The target is Mobilization protein from Alphaproteobacteria, or possibly one domain of it.

Target sequence: MPRQKPTDRIEALRQKRAQLDAQLKAAEARATEQARKEDTRRKVIAGALALEHMSKNPNSEFAKIMGKLLDEYVRTNDRYLFPSLPTKPETEQASVDPAPTPAMGEVAAE

Starting minibinder: SKYKMTEREKTDDKIAYMALKLLKIHLKEMIKKGKGKEREKNIRLLKIVEKLIEIMEETLRENQ

The two are predicted to dock like this:
């Protein structure tokens, strides 16, 4: 077998480093996606608890304030999910969210 | 921070956080006035709510 030249060994080491770098980036991407999913799940749980309590206590101060919170912050495209909210005038244009929102990729696991 | 949030994710985070803070206040009042099994259920729920608030506050500090 012919001897490896020093430049061939350097190139092999660079290729191995590139492989490890790609593996590290993939692992980091998986960790980031997991953190995003966990944050989304916490928000789903928080919403489920709040909505259940609103449903059971519709005349409470909590339900009144939650209604105002939803009215102020729920994006225009999502208002249909809350029939109790007042109808907004057409002149209120700004949803702060751009049109391409991700599809609901998370099934409510509760 | 664990990841860069989109504007939609930031809005959802703010709504959920404020909802939990409001629910905490309301649960504390129900616990003061309640008794029996309903009080015990509300105490357990309050612990969950407080834990969720703690986690969300850590996230908010990291994203400032």
């Amino acid at each position: 077998m012919p001897r490896q030249k020093p430049t061939d060994r350097i190139e092999a080491l660079r290729q191995k480093r590139a492989q490890l770098d790609a593996q590290l980036k993939a692992a980091e991407a998986r960790a980031t996606e997991q953190a995003r999913k966990e944050d989304t799940r916490r928000k789903v749980i928080a919403g489920a608890l709040a909505l259940e309590h609103m449903s059971k206590n519709p005349n409470s101060e909590f339900a009144k304030i939650m209604g105002k919170l939803l009215d102020e912050y729920v994006r225009t495209n999502d208002r249909y999910l809350f029939p109790s909210l007042p109808t907004k005038p057409e002149t209120e244009q700004a949803s702060v969210d751009p049109a391409p929102t991700p599809a609901m990729g998370e099934v409510a696991a509760e | 921070s664990k990841y860069k949030m989109t504007e939609r994710e930031k809005t959802d985070d703010k709504i959920a956080y404020m909802a939990l803070k409001l629910l905490k206040i309301h649960l504390k009042e129900m616990i003061k006035k309640g008794k029996g099994k309903e009080r015990e259920k509300n105490i357990r729920l309050l612990k969950i709510v407080e834990k969720l608030i703690e986690i969300m506050e850590e996230t908010l500090r990291e994203n400032q």

All structures and binding changes here are computed predictions, not measurements.

## Round 1: K2H and L22I

The K2H and L22I edits seem to hurt predicted binding badly. Binder K2, in the opening loop, lies against target A35 and near the like-charged R42, while L22, in the binder's helix 1, nestles among target F62, I65 and M66. Isoleucine branches closer to the backbone than leucine and may fit that hydrophobic patch poorly. However, the variant has no reliable bound structure, and either edit could be responsible. Both are dropped.

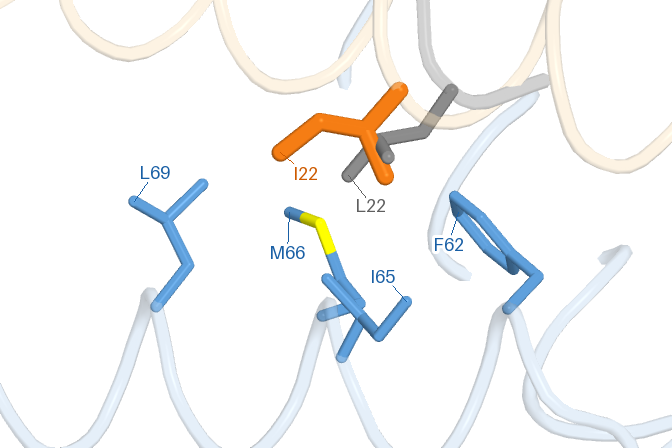
Binder L22I beside target F62, I65, M66 and L69, with the old side chain gray, the new one orange and target residues blue. Each close-up shows one of several predicted models, with close polar atoms joined by dashes; the discussion ignores those that don't recur across predictions.

## Round 2: K37E

Following K37E, the binder is expected to hold the target about as tightly as the running best, still the starting design. Neither lysine nor glutamate keeps a contact with the target from this helix 2 position, which probably explains why reversing the charge matters so little. K37 stays.

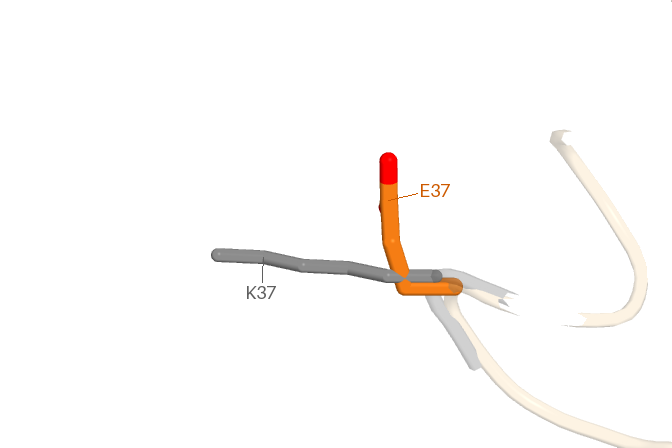
Binder K37E, with no target residue near enough to draw.

## Round 3: M18L

So, the M18L variant versus the running best: they are predicted to bind about the same. In helix 1, leucine rests against target L69 and Y73 just as methionine does, so one hydrophobic side chain appears to stand in for the other. Elsewhere, binder K41 comes near the like-charged target K56. The edit is not kept.

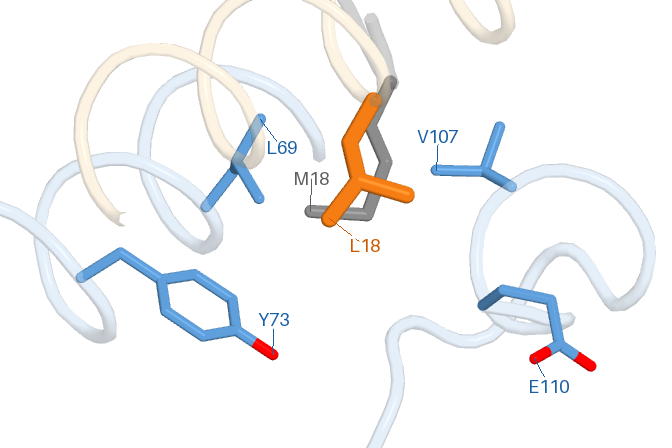
Binder M18L with target L69, Y73, V107 and E110.

## Round 4: D13S and I55Q

Carrying D13S and I55Q, the binder is predicted to bind better than the running best. In helix 1, D13 forms a salt bridge with target K43, and the smaller, neutral serine makes a hydrogen bond instead. In helix 2, glutamine lies against target R42 as isoleucine does, though its polar tip may suit that charged neighbor better. Binder K2 also gains a backbone hydrogen bond to target T32, while binder H26 loses its hydrogen bond to target H53. The credit cannot be divided, and both edits enter the running best.

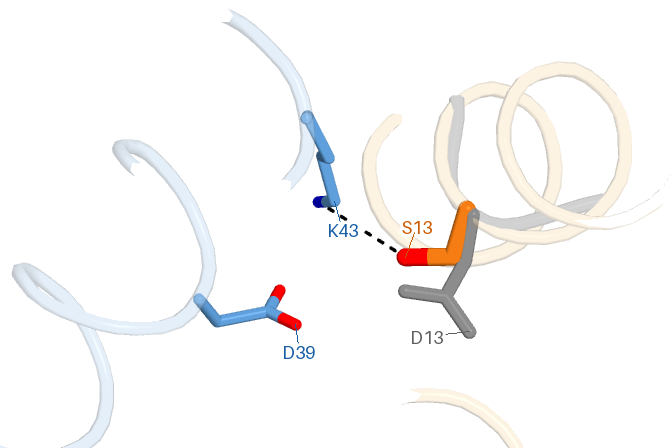
Binder D13S with target D39 and K43.

## Round 5: S13F and M18F

The S13F and M18F pair appears to do great harm to modelled binding. In the running best, S13 hydrogen-bonds to target K43, and M18 sits by target L69 and Y73. Two bulky, rigid rings on helix 1 may crowd these surfaces, and phenylalanine cannot supply serine's hydrogen bond. This remains an inference, since the variant cannot be placed on the target with confidence. Neither edit is kept.

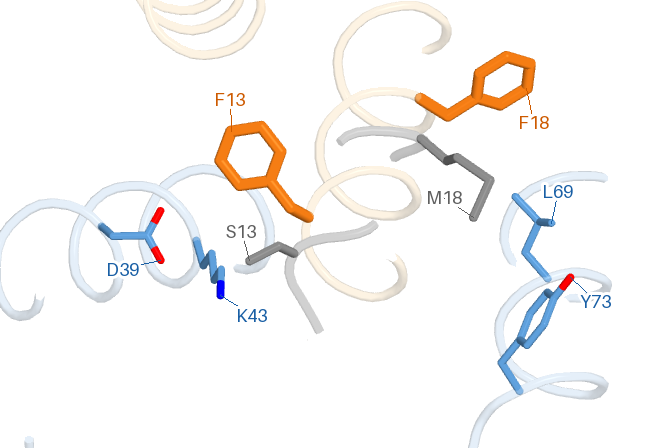
Binder S13F and M18F with target D39, K43, L69 and Y73.

## Round 6: Q55W

Following Q55W, predicted binding is about as tight as that of the running best. Tryptophan takes over glutamine's contact with target R42, and binder H26 regains its hydrogen bond to target H53. An aromatic ring can stack favorably on arginine, but the much larger side chain brings no evident benefit here. Q55 stays.

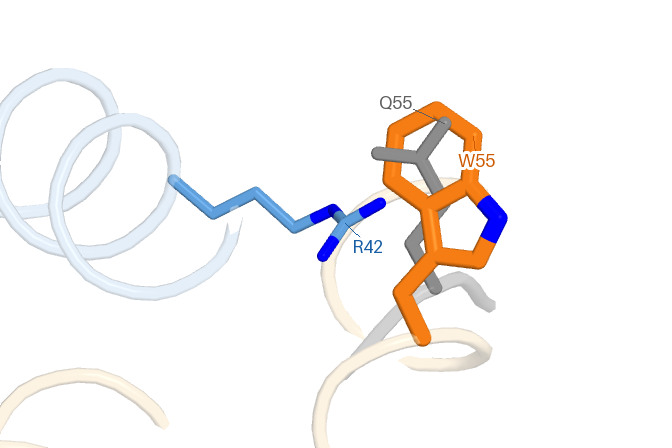
Binder Q55W beside target R42.

## Round 7: Y3E and R8S

So, the Y3E and R8S variant versus the running best: the variant is predicted to bind far more weakly. Binder Y3 spreads from the opening loop across target T32, A35, R36 and D39, hydrogen-bonding to the last. Binder R8, in helix 1, touches target R75 despite their shared charge. Glutamate removes the ring and could repel D39, while serine gives up arginine's reach. With no dependable placement for the variant, either explanation is possible. Both edits are discarded.

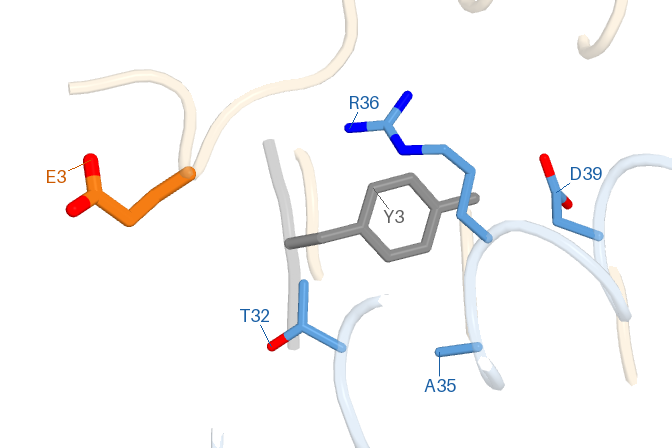
Binder Y3E, laid onto the earlier design's pose, with target T32, A35, R36 and D39.

## Round 8: Y3F

Carrying Y3F, the binder has better computed binding than the running best. The edit removes only tyrosine's hydroxyl. The hydrogen bond to target D39 and the contact with T32 disappear, but the ring still lies on A35, R36 and D39. Ring packing therefore seems to be what counts here: a hydrogen bond does not always repay the cost of pulling its partners away from water. F3 joins the running best.

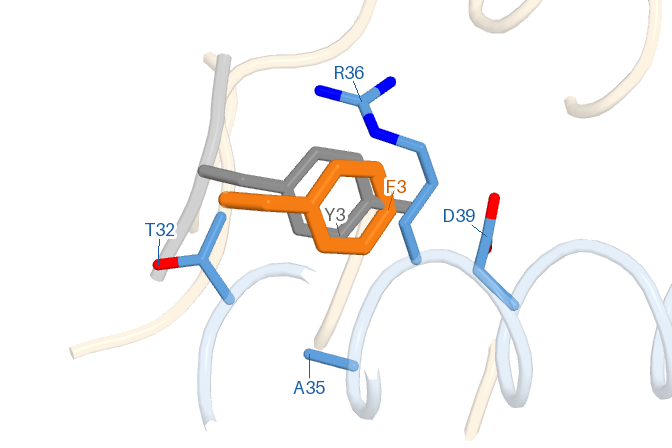
Binder Y3F with target T32, A35, R36 and D39.

## Round 9: F3Y and E9K

The F3Y and E9K edits seem to weaken predicted binding sharply. Binder E9, in helix 1, forms a salt bridge with target R36. Lysine loses it, though the backbone hydrogen bond to target K43 survives. The restored tyrosine touches only target A35, and binder K4 loses a backbone hydrogen bond to target R36. Undoing round 8 plausibly costs something, and a positive charge near R36 may loosen the loop further. The running best keeps F3 and E9.

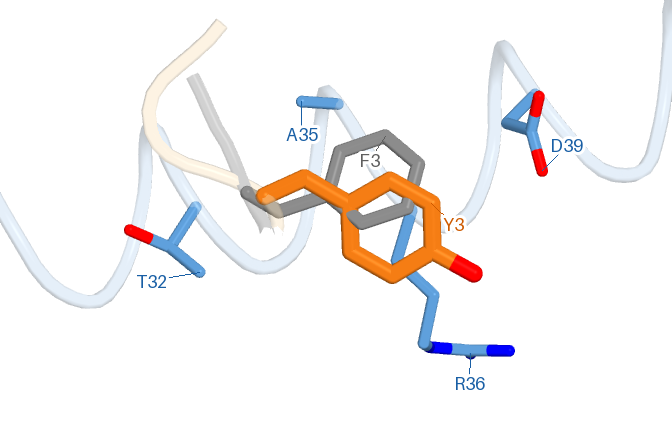
Binder F3Y with target T32, A35, R36 and D39.

## Round 10: M18L and H26D

Following M18L and H26D, the binder is expected to grip the target more tightly. Leucine keeps methionine's contact with target L69 but not Y73. Farther along helix 1, aspartate touches and hydrogen-bonds to target H53, as histidine does in the running best, but no longer reaches F62. These lost contacts do not explain a gain. M18L alone makes little difference in round 3, which hints that H26D matters, perhaps by offering H53 a better partner, but that comparison uses an earlier design. Both edits are carried forward.

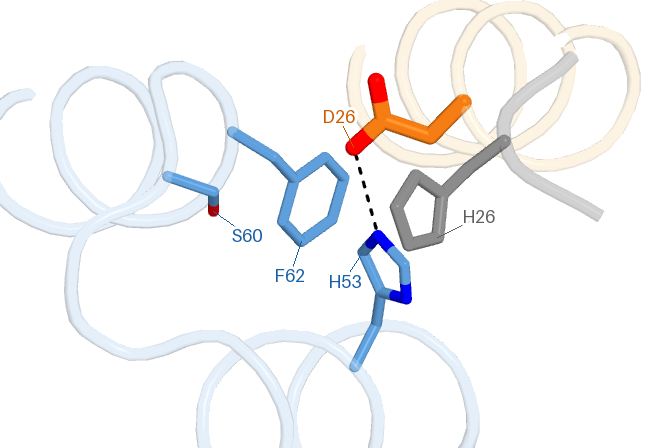
Binder H26D with target H53, S60 and F62.

## Round 11: L23D and L45M

So, the L23D and L45M variant versus the running best: its modelled binding is much weaker. Binder L23 reaches from helix 1 to target L49, H53 and F62, and binder L45 meets the same L49 from helix 2. Burying a charged aspartate in this largely hydrophobic patch should be costly, making L23D the likelier culprit. Still, the edits are not separated, and the variant yields no trustworthy complex. Both leucines stay.

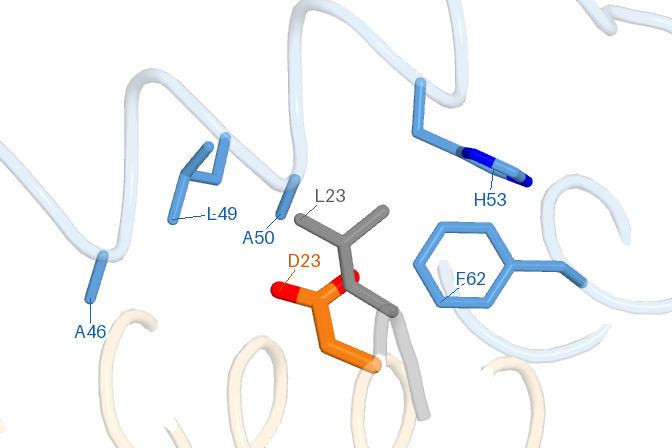
Binder L23D with target A46, L49, A50, H53 and F62.

## Round 12: E9D

Carrying E9D, the binder is predicted to bind much like the running best. The shorter acid keeps the backbone hydrogen bond to target K43 but loses the salt bridge to target R36, and binder K4 loses its backbone bond to R36 as well. Those links thus appear dispensable, suggesting that the drop in round 9 owes more to the positive charge, the tyrosine or both. E9 stays.

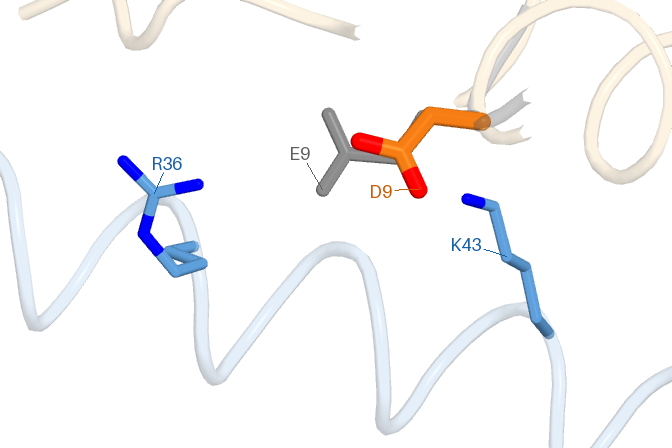
Binder E9D with target R36 and K43.

## Round 13: D12P and D26H

The D12P and D26H pair seems very damaging to predicted binding. Binder D12 leans on target K43 and hydrogen-bonds to Y73, whereas proline holds no lasting contact. Proline also lacks the backbone NH that a helix needs, so it may distort helix 1, and nearby binder E9 does lose its backbone bond to target K43. The returning histidine touches target H53 and F62 without aspartate's hydrogen bond. Both edits may contribute, and neither is kept.

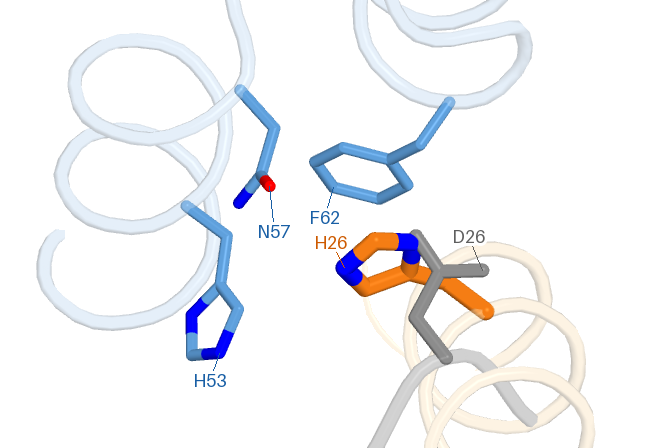
Binder D26H with target H53, N57 and F62.

## Round 14: F3H and L23F

Following F3H and L23F, the binder is expected to bind far less tightly. Where binder F3 covers target A35, R36 and D39, the smaller, more polar histidine reaches only R36. Binder F23 meets the same target residues as leucine, L49, H53 and F62, although keeping the same neighbors does not guarantee that a larger ring fits well. The visible loss is in the loop, but the blame cannot be assigned. Both edits are dropped.

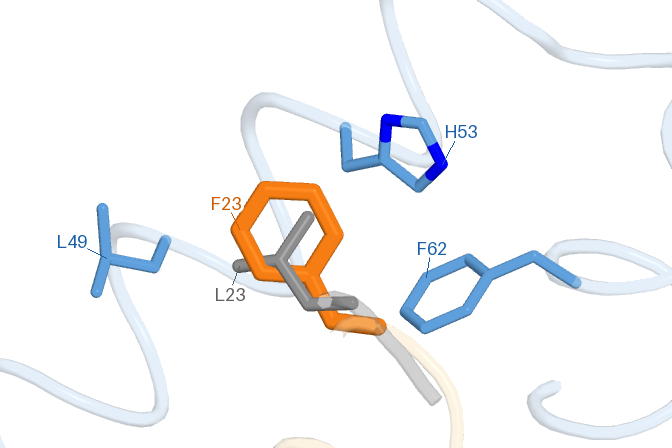
Binder L23F with target L49, H53 and F62.

## Round 15: K14M and Q55E

So, the K14M and Q55E variant versus the running best: computed binding is about equal. At binder position 14, in helix 1, neither lysine nor methionine consistently touches the target. Glutamate at 55 keeps the contact with target R42 and adds a salt bridge, perhaps one that water competes with too well for it to help. Neither edit is adopted.

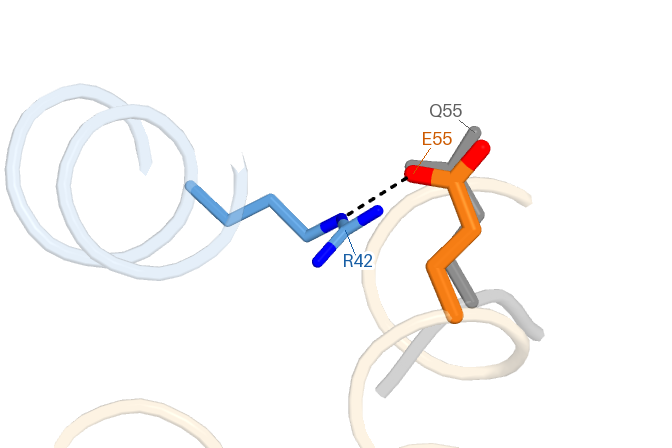
Binder Q55E beside target R42.

## Round 16: K14M

Carrying K14M alone, the binder again matches the running best in predicted binding, more or less. Position 14 still has no stable partner, though binder R8 gains a contact with target R75. This makes it unlikely that K14M masks a benefit from Q55E in round 15. K14 stays.

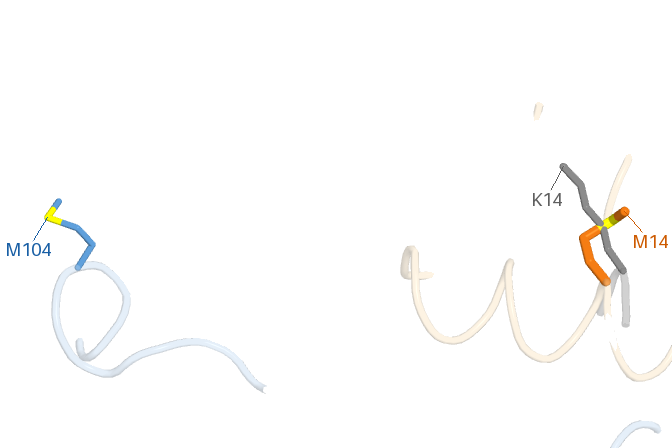
Binder K14M with target M104.

## Round 17: T11I and D26S

The T11I and D26S edits seem to do little to modelled binding. In helix 1, T11 touches target Y73, and isoleucine loses that contact. Serine at 26 keeps the hydrogen bond to target H53 while resting against F62 instead of H53. Unless the edits offset each other, a small hydrogen-bonding side chain appears sufficient here, with no negative charge needed. Neither edit is kept.

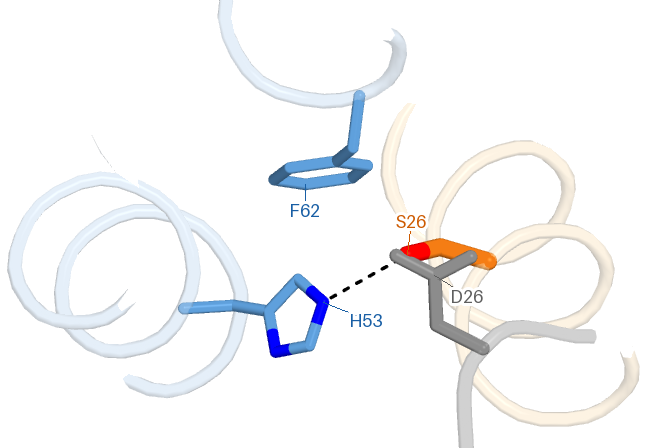
Binder D26S with target H53 and F62.

## What the target wants

The overall best is the round 10 design, carrying Y3F, D13S, M18L, H26D and I55Q. It is predicted to bind far better than the starting design, with a confidently modelled interface.

Final minibinder: SKFKMTEREKTDSKIAYLALKLLKIDLKEMIKKGKGKEREKNIRLLKIVEKLIEQMEETLRENQ

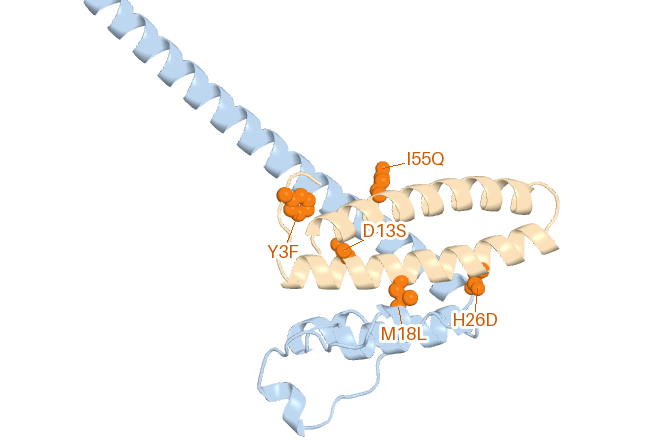
The final complex, with the target pale blue, the binder pale orange and side chains that differ from the start as orange spheres.

The predictions favor a hydrophobic face on helix 1, where binder L18, A19, L20, L22 and L23 cover target A46, L49, H53, F62, I65, M66 and L69. Binder I15 adds a contact with target Y73, and helix 2 sets L45 and L52 against target L49 and R42. Methionine or leucine serves at binder position 18. Leucine is the safest choice at 22 and 23, although every replacement there comes with a second edit.

Around this core, the predictions favor phenylalanine at binder position 3, lying across target A35, R36 and D39, and accept either acid at 9. Small polar side chains appear to suit binder positions 12 and 13 beside target K43, and position 26 beside target H53. Binder positions 14 and 37 tolerate the replacements tried, and glutamine, tryptophan and glutamate fare alike at 55.

The changes to avoid, each inferred from paired edits, are losing the hydrophobic ring at binder position 3, a positive charge at 9, proline within helix 1, bulky rings at 13, 18 or 23, and a charge buried in the hydrophobic face.